Mutating an antibody Fv against a bacterial response regulator receiver protein

The target was a bacterial response regulator receiver protein, whose residues appear without a prefix: MRILYVEDNPELRETIGMLLEGEGHEVVSCASAEEALELDAQQAFDLLVSDVSLPGLSGTDLARRLLEGDPLRWVVLCSGYDLGMYPAAWGPNVRTLLKPFDLEELEQLLGSINDAVAPPAAGA

The starting Fv, with heavy (H:) and light (L:) chains each numbered sequentially: VH: EVQLQQSGAELVRPGSSVKISCKGSGYDFTKAVMNWVKQRPGQGLEWIGQISPGLGYTNYNGKFKGKATLTADKSSSTAYMQLSSLTSEDSAVYFCASFFYEDEEEKHFWGQGTSVTVSS VL: DIVLTQSPASLTVSLGQRATISCRASESLLKYDNNYLHWYQQKPGQPPKLLIYRASNLESGIPARFSGSGSRTDFTLTINPVEADDVATYYCQQGYSVSLTFGGGTKLEIK

Predicted structure:
């Protein structure tokens, strides 16, 4: 997948970015929701992964803005507390990851999304 | 102060349609989820569906697909429910309920209810 | 859909006694550390009023004589002591799924 990853903490951004690349994804990382909006306007991404706590616009504000333009967009929100059913009320392809999460949680979530985003090979 | 003001009671004929309004104030209408709930006389609460007013995304109880249509006008902070092909089974009080999660708390605010009576 | 089964359907208690209302879910409502079950009070001619959110959290402005407990599939609303103002119907509601459901209700009466 081509992933837009938004995290303001540079150490976490590098660490999680490397994990996502290790799963075979193309990752474009940025530090703010505002930068993410600019990147998304210029490039196509299969998945947004965003921390909720960001300087300026929150990750939930970012998600809602991108969903307004593309309601079927895949979004993962990384949150320090459970958002309940509310992300599911925003669209069919919105998921959450509660911090702190382990590698298996991340891997399982991304695997299920990758299967849904990647079309079958030609002739399937 | 959060308030949900619903439109007034409706007396309608079978086979017609009715549109109920719910105007929200005192909160960010576009960040909450608006739910609609049916209650027949002397009966329990039945969820009809929900709309995210900022996005227009809806989810319906399968029983109400084709019966209820949910819309919202964010410029007026008003949600709507249209009920079509009315029968006596649709005679009930209908509530709007705005649900949101803020500051690690669930907040559920309810409108006063709109009575719909379908009579031949 | 997640089915919520309330018991009893009707409950009669004396003033000052404890009332206990049960709600059982057809599947677990636990996600991480939160149980997504809510309790409502409804008086005739009024909308439902939130009492308890996420199984055990008392909503602002609700008297401390209301409490919630339970986890996963088995939940309890407790009113202790019961006062005259508590005559109402009580509903559980799950917010675990985006497709919300309610219990069948429990009518509380004072003898």
């Amino acid at each position: 997948m081509r992933i837009l990853y938004v995290e303001d903490n540079p150490e976490l951004r590098e660490t999680i970015g490397m994990l996502l690349e290790g799963e075979g994804h193309e990752v474009v990382s940025c530090a703010s929701a505002e930068e993410a909006l600019e990147l998304d306007a210029q490039q196509a991404f299969d998945l947004l992964v965003s921390d909720v706590s960001l300087p300026g616009l929150s990750g939930t504000d970012l998600a809602r803005r991108l969903l307004e333009g593309d309601p079927l967009r895949w979004v993962v929100l990384c949150s320090g507390y459970d958002l309940g059913m509310y992300p599911a009320a925003w669209g069919p392809n919105v998921r959450t990851l509660l911090k702190p999460f382990d590698l298996e949680e991340l891997e399982q979530l991304l695997g299920s999304i990758n299967d849904a985003v990647a079309p079958p090979a030609a002739g399937a | 102060e959060v308030q949900l003001q619903q439109s007034g009671a409706e007396l309608v004929r079978p086979g017609s349609s009715v549109k109920i309004s719910c105007k929200g104030s005192g909160y960010d209408f576009t960040k909450a989820v608006m739910n609609w709930v049916k209650q027949r006389p002397g009966q329990g609460l039945e969820w009809i569906g929900q709309i995210s007013p900022g996005l227009g995304y809806t989810n319906y109880n399968g029983k109400f697909k084709g019966k209820a249509t949910l819309t919202a006008d964010k410029s007026s902070s008003t949600a709507y429910m249209q009920l079509s092909s009315l029968t006596s089974e649709d005679s009930a009080v209908y509530f709007c309920a705005s649900f949101f999660y803020e500051d690690e708390e669930e907040k559920h605010f309810w409108g006063q209810g709109t009575s719909v009576t379908v009579s031949s | 859909d997640i089915v919520l089964t309330q018991s009893p359907a009707s409950l009669t208690v004396s003033l000052g006694q404890r009332a206990t209302i049960s709600c059982r879910a057809s599947e677990s409502l636990l996600k991480y550390d939160n149980n997504y079950l809510h309790w409502y009070q409804q008086k005739p001619g009024q909308p439902p009023k939130l009492l308890i959110y996420r199984a055990s959290n008392l909503e602002s402005g609700i008297p401390a004589r209301f409490s919630g407990s339970g986890s996963r599939t088995d939940f309890t609303l407790t009113i202790n002591p019961v006062e005259a103002d508590d005559v109402a119907t009580y509903y559980c509601q799950q917010g675990y799924s985006v497709s919300l459901t309610f219990g069948g209700g429990t009518k509380l009466e004072i003898k």

Every structure and binding effect described here was predicted by computation, not measured.

The first mutant combined Y to F at position H:101 with S to T at position L:97. As long as both were included, the binder was predicted to outbind the starting design, and it became the reference. The CDR-H3 ring still lay against Y81 and Y86 without its hydroxyl. L:T97 only grazed M85, as the serine had, but neighbouring L:V98 gained a contact with that methionine. Either mutation could have been responsible.

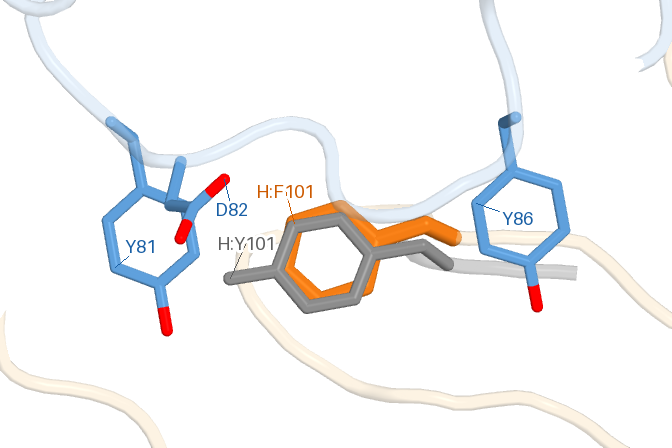
Y to F at H:101, with the old side chain gray, the new one orange, and target residues Y81, D82 and Y86 blue. Each close-up shows one of several predicted models, with close polar atoms joined by dashes; the discussion ignores those that don't recur across predictions.

Introducing N to D at position H:59 gave a steep decline in predicted binding. The CDR-H2 asparagine had just brushed A88 and A89, and the mutant could not be placed reliably on the target. A charge may have been costly beside two alanines with nothing to balance it.

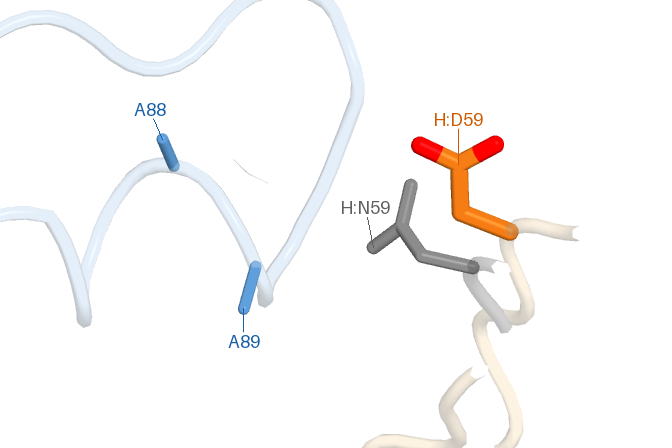
N to D at H:59, beside target A88 and A89.

The mutant with K to L at position H:31, modelled with the target, was seemingly a weaker binder than the reference. Leucine kept this CDR-H1 position against R64 but gave up the salt bridge to D61. H:T30 gained a backbone hydrogen bond to R64, while H:L55 lost contact with R64 and L:V98 with A89. This charged patch probably suited a residue able to form an ion pair.

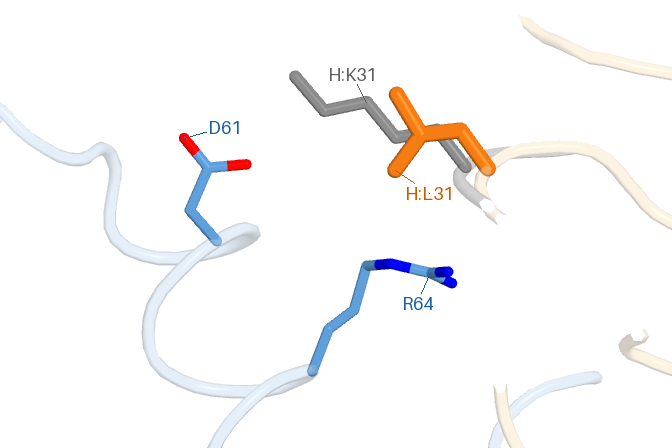
K to L at H:31, with target D61 and R64.

When E to R at position H:106 and Y to H at position L:32 were assessed together, predicted binding was about level with the reference, which was kept. The pose, however, was different. H:E106 had hydrogen-bonded to Y86, and L:Y32 had rested on D82 and L98. Now H:R106 formed a salt bridge with E38 and L:H32 hydrogen-bonded to D70, so the tie said little about what the original site tolerated.

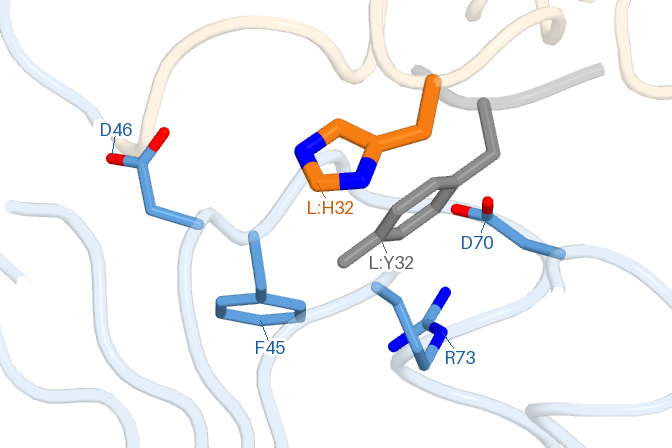
Y to H at L:32, with the old binder overlaid on the new pose near target F45, D46, D70 and R73.

Mutating V to A at position H:33, Q to F at H:50, F to Q at H:100 and Y to P at L:32 severely compromised predicted affinity. No dependable complex emerged. H:V33 had sat against Y86 and A89, and L:Y32 against D82 and L98, whereas H:Q50 and H:F100 had only skimmed A89 and Y86, respectively. Lost packing or a proline distorting CDR-L1 could have explained it, but the effects were not separable.

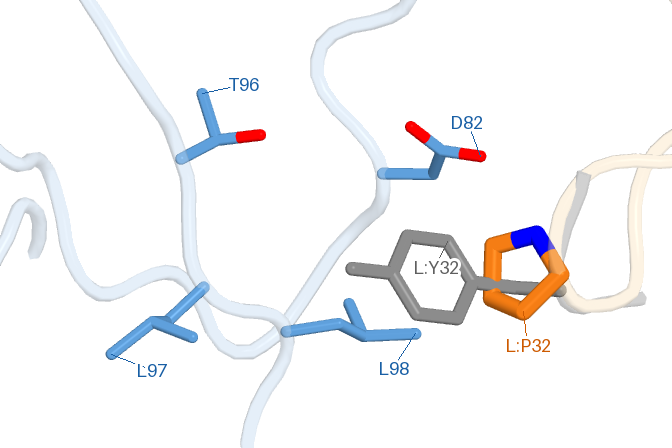
Y to P at L:32, overlaid on the earlier pose beside target D82, T96, L97 and L98.

With Y to V at position H:57 in place, the modelled binder appeared to fall far short of the reference. The CDR-H2 tyrosine had stretched across A89, W90, G91 and P92, and with valine there was no convincing binding mode. A short, branched side chain presumably could not cover that surface as a broad ring did.

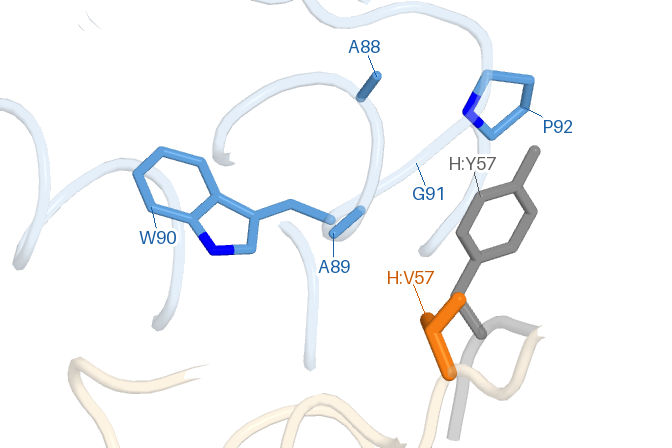
Y to V at H:57, along target A88 to P92.

As long as it carried F to L at position H:99, the binder was expected to outbind the reference, so this mutation was carried forward. Leucine made less contact with Y86 than phenylalanine had. H:E106 also lost its hold on Y86, and L:V98 its contact with M85. In exchange, H:K31 gained a backbone hydrogen bond to Y86 and H:F101 reached L83. The smaller residue may have let the surrounding loops settle more favorably.

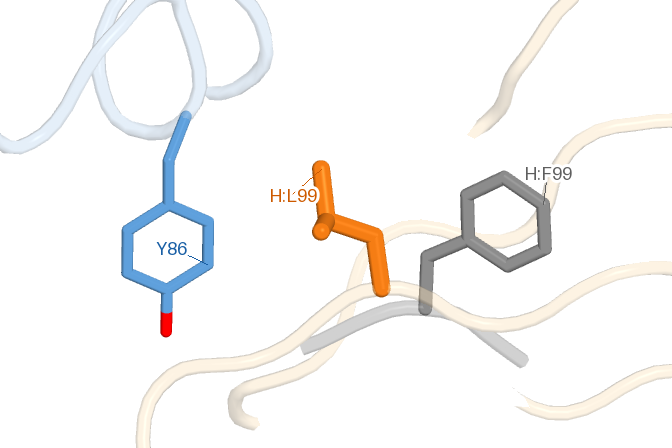
F to L at H:99, next to target Y86.

Introducing Y to D at position H:57 with Y to Q at position L:96 brought a large drop in computed binding, and the binder's placement became uncertain. L:Y96 had hardly touched M85, while H:Y57 had covered A89 to P92. Given the valine result, losing the H:57 ring was the likelier cause.

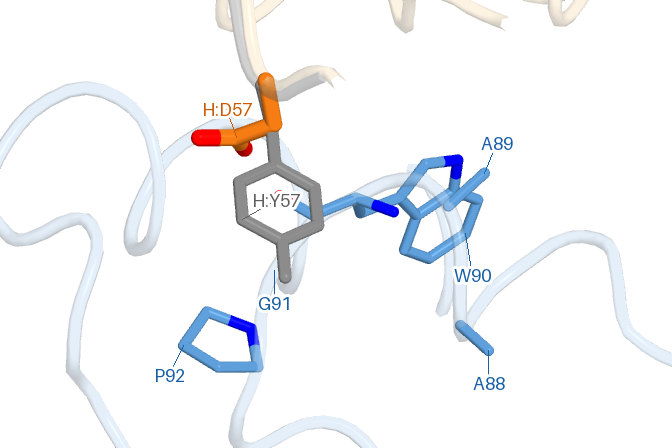
Y to D at H:57, overlaid on the earlier pose along target A88 to P92.

The mutant pairing K to R at position H:31 with N to W at position H:59 seemed, when modelled, a much weaker binder. No reliable pose remained. Arginine kept the charge that had paired with D61, though in a larger group, and tryptophan added considerable bulk near A88 and A89. Crowding at either site was plausible.

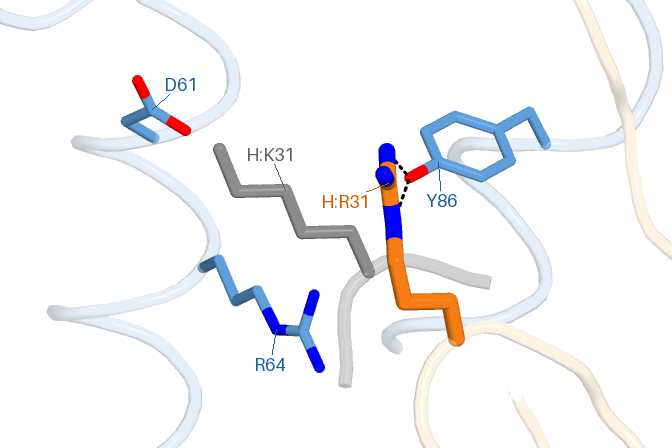
K to R at H:31, with target D61, R64 and Y86.

Assessed with G to D at position L:95, the binder outperformed the reference in the prediction and replaced it. Glycine had scarcely reached M85, whereas aspartate gave CDR-L3 a side chain to lean against it. No salt bridge appeared, so the benefit may have come from filling space more than from charge.

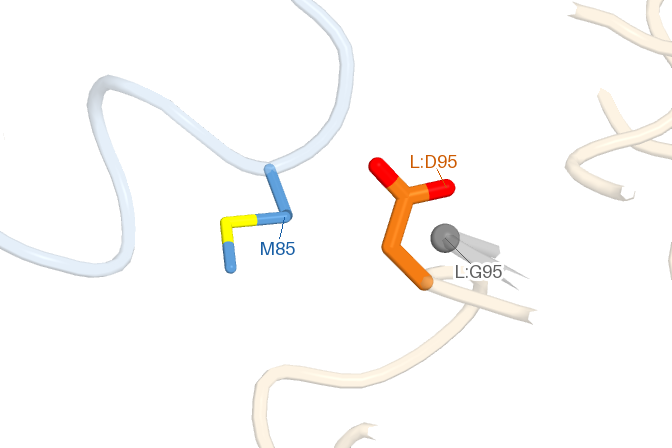
G to D at L:95, beside target M85.

The F to Y mutation at position H:101 reduced predicted affinity. The ring kept its contacts with Y81, L83 and Y86, and the restored hydroxyl added hydrogen bonds to the backbone of D82 and L83. The contacts therefore did not explain the loss, although burying a hydroxyl can cost more in lost hydration than its new bonds repay.

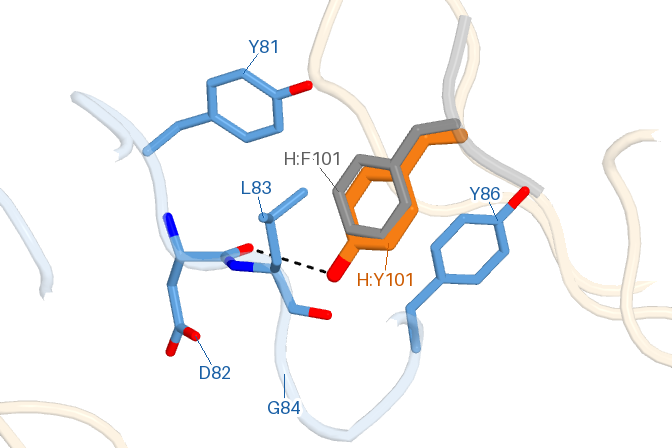
F to Y at H:101, among target Y81, D82, L83, G84 and Y86.

With L to Y at position H:55 in place, the binder appeared far weaker than the reference in the model. Leucine had nestled among R64, L67, E68 and W90. Tyrosine lost R64, kept the others and hydrogen-bonded to the backbone of W90. That suggested a compact aliphatic fit mattered more here than an extra polar bond.

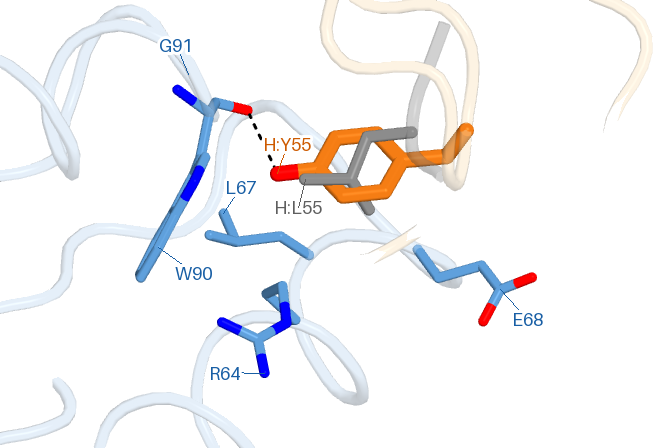
L to Y at H:55, among target R64, L67, E68, W90 and G91.

As long as F to K at position H:101 was included, the binder was predicted to trail the reference by a wide margin. The ring had engaged Y81, L83 and Y86, and with lysine no credible complex formed. A flexible, charged side chain was probably a poor match for that largely nonpolar patch.

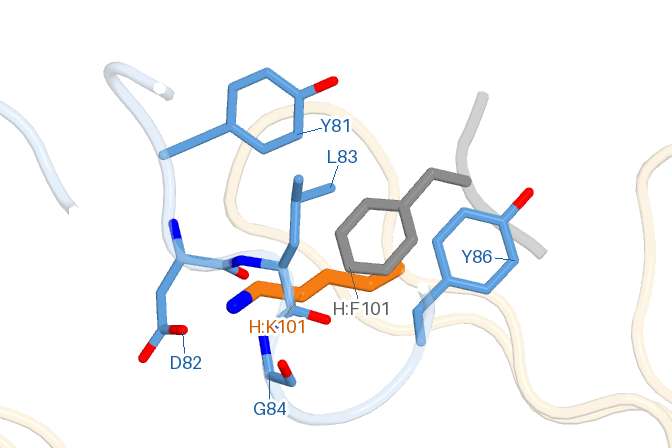
F to K at H:101, overlaid on the earlier pose near target Y81, L83 and Y86.

Introducing K to E at position H:31, P to N at H:53, F to Y at H:101 and E to V at H:105 improved predicted binding, and all four entered the reference. The charge reversal swapped partners: H:E31 formed a salt bridge with R64, sat near the like charge of D61, and kept the backbone bond to Y86. Pairing with the arginine it already lay against may have been the better arrangement. H:Y101 again bonded to the backbone of D82 and L83, but had been unfavorable alone. H:53 and H:105 made no steady target contact before or after, yet could have altered loop shape or charge, so no single mutation earned the credit.

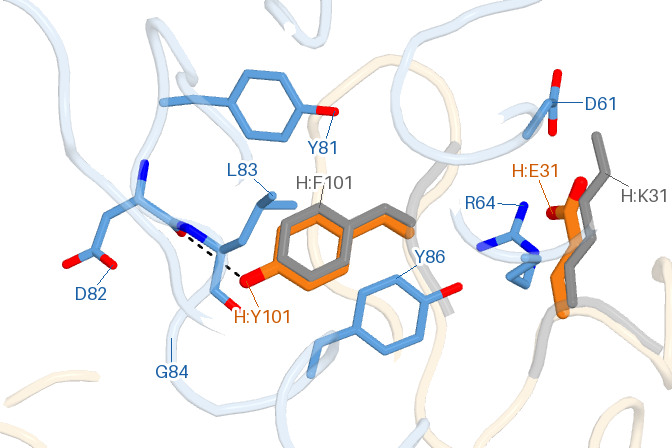
F to Y at H:101 and K to E at H:31, with target D61, R64, Y81, D82, L83 and Y86.

Mutating S to L at position H:52 and V to F at position L:98 sharply cut predicted affinity and left the pose unresolved. H:S52 had fitted against W90, and L:V98 against M85 and A88. Both replacements were larger, so either may have overfilled a close contact.

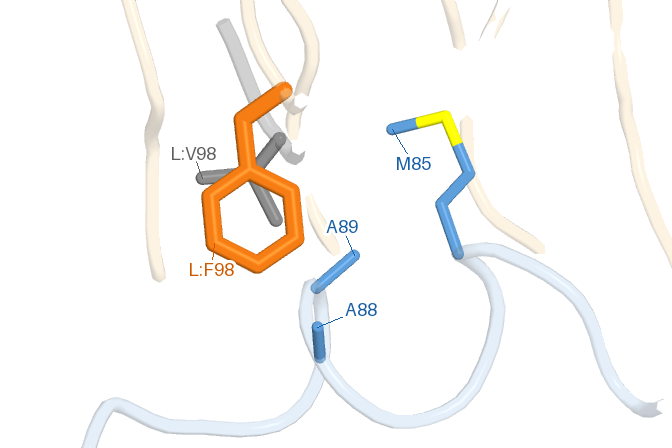
V to F at L:98, beside target M85, A88 and A89.

The best design overall carried H:E31, H:N53, H:L99, H:V105, L:D95 and L:T97, with H:101 back at its original tyrosine. It had a confidently modelled interface and was predicted to bind far better than the start.

Its sequence: VH: EVQLQQSGAELVRPGSSVKISCKGSGYDFTEAVMNWVKQRPGQGLEWIGQISNGLGYTNYNGKFKGKATLTADKSSSTAYMQLSSLTSEDSAVYFCASLFYEDEVEKHFWGQGTSVTVSS VL: DIVLTQSPASLTVSLGQRATISCRASESLLKYDNNYLHWYQQKPGQPPKLLIYRASNLESGIPARFSGSGSRTDFTLTINPVEADDVATYYCQQDYTVSLTFGGGTKLEIK

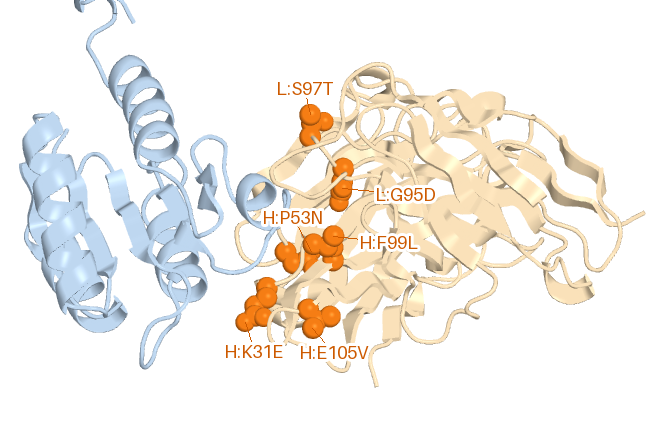
The final complex, with the target pale blue, the binder pale orange, and side chains that differ from the start as orange spheres.

Taken together, the predictions favored a broad aromatic ring at H:57 over A89 to P92, leucine at H:55 between the R64 to E68 helix and W90, and an aromatic at H:101 against Y81, L83 and Y86. Phenylalanine beat tyrosine there when compared directly. They also favored leucine over phenylalanine at H:99, aspartate over glycine at L:95, and a salt-bridging residue at H:31, with glutamate supported only in combination. In the final model, L:N34, L:Y36 and L:R54 made polar contacts with D82, and H:K74 paired with E68, though none of these was varied.

The predictions argued against removing the H:57 ring and against tyrosine at H:55, aspartate at H:59 or lysine at H:101. Enlarging H:52 and L:98 together was also disfavored, and added hydrogen bonds did not by themselves mean better predicted binding.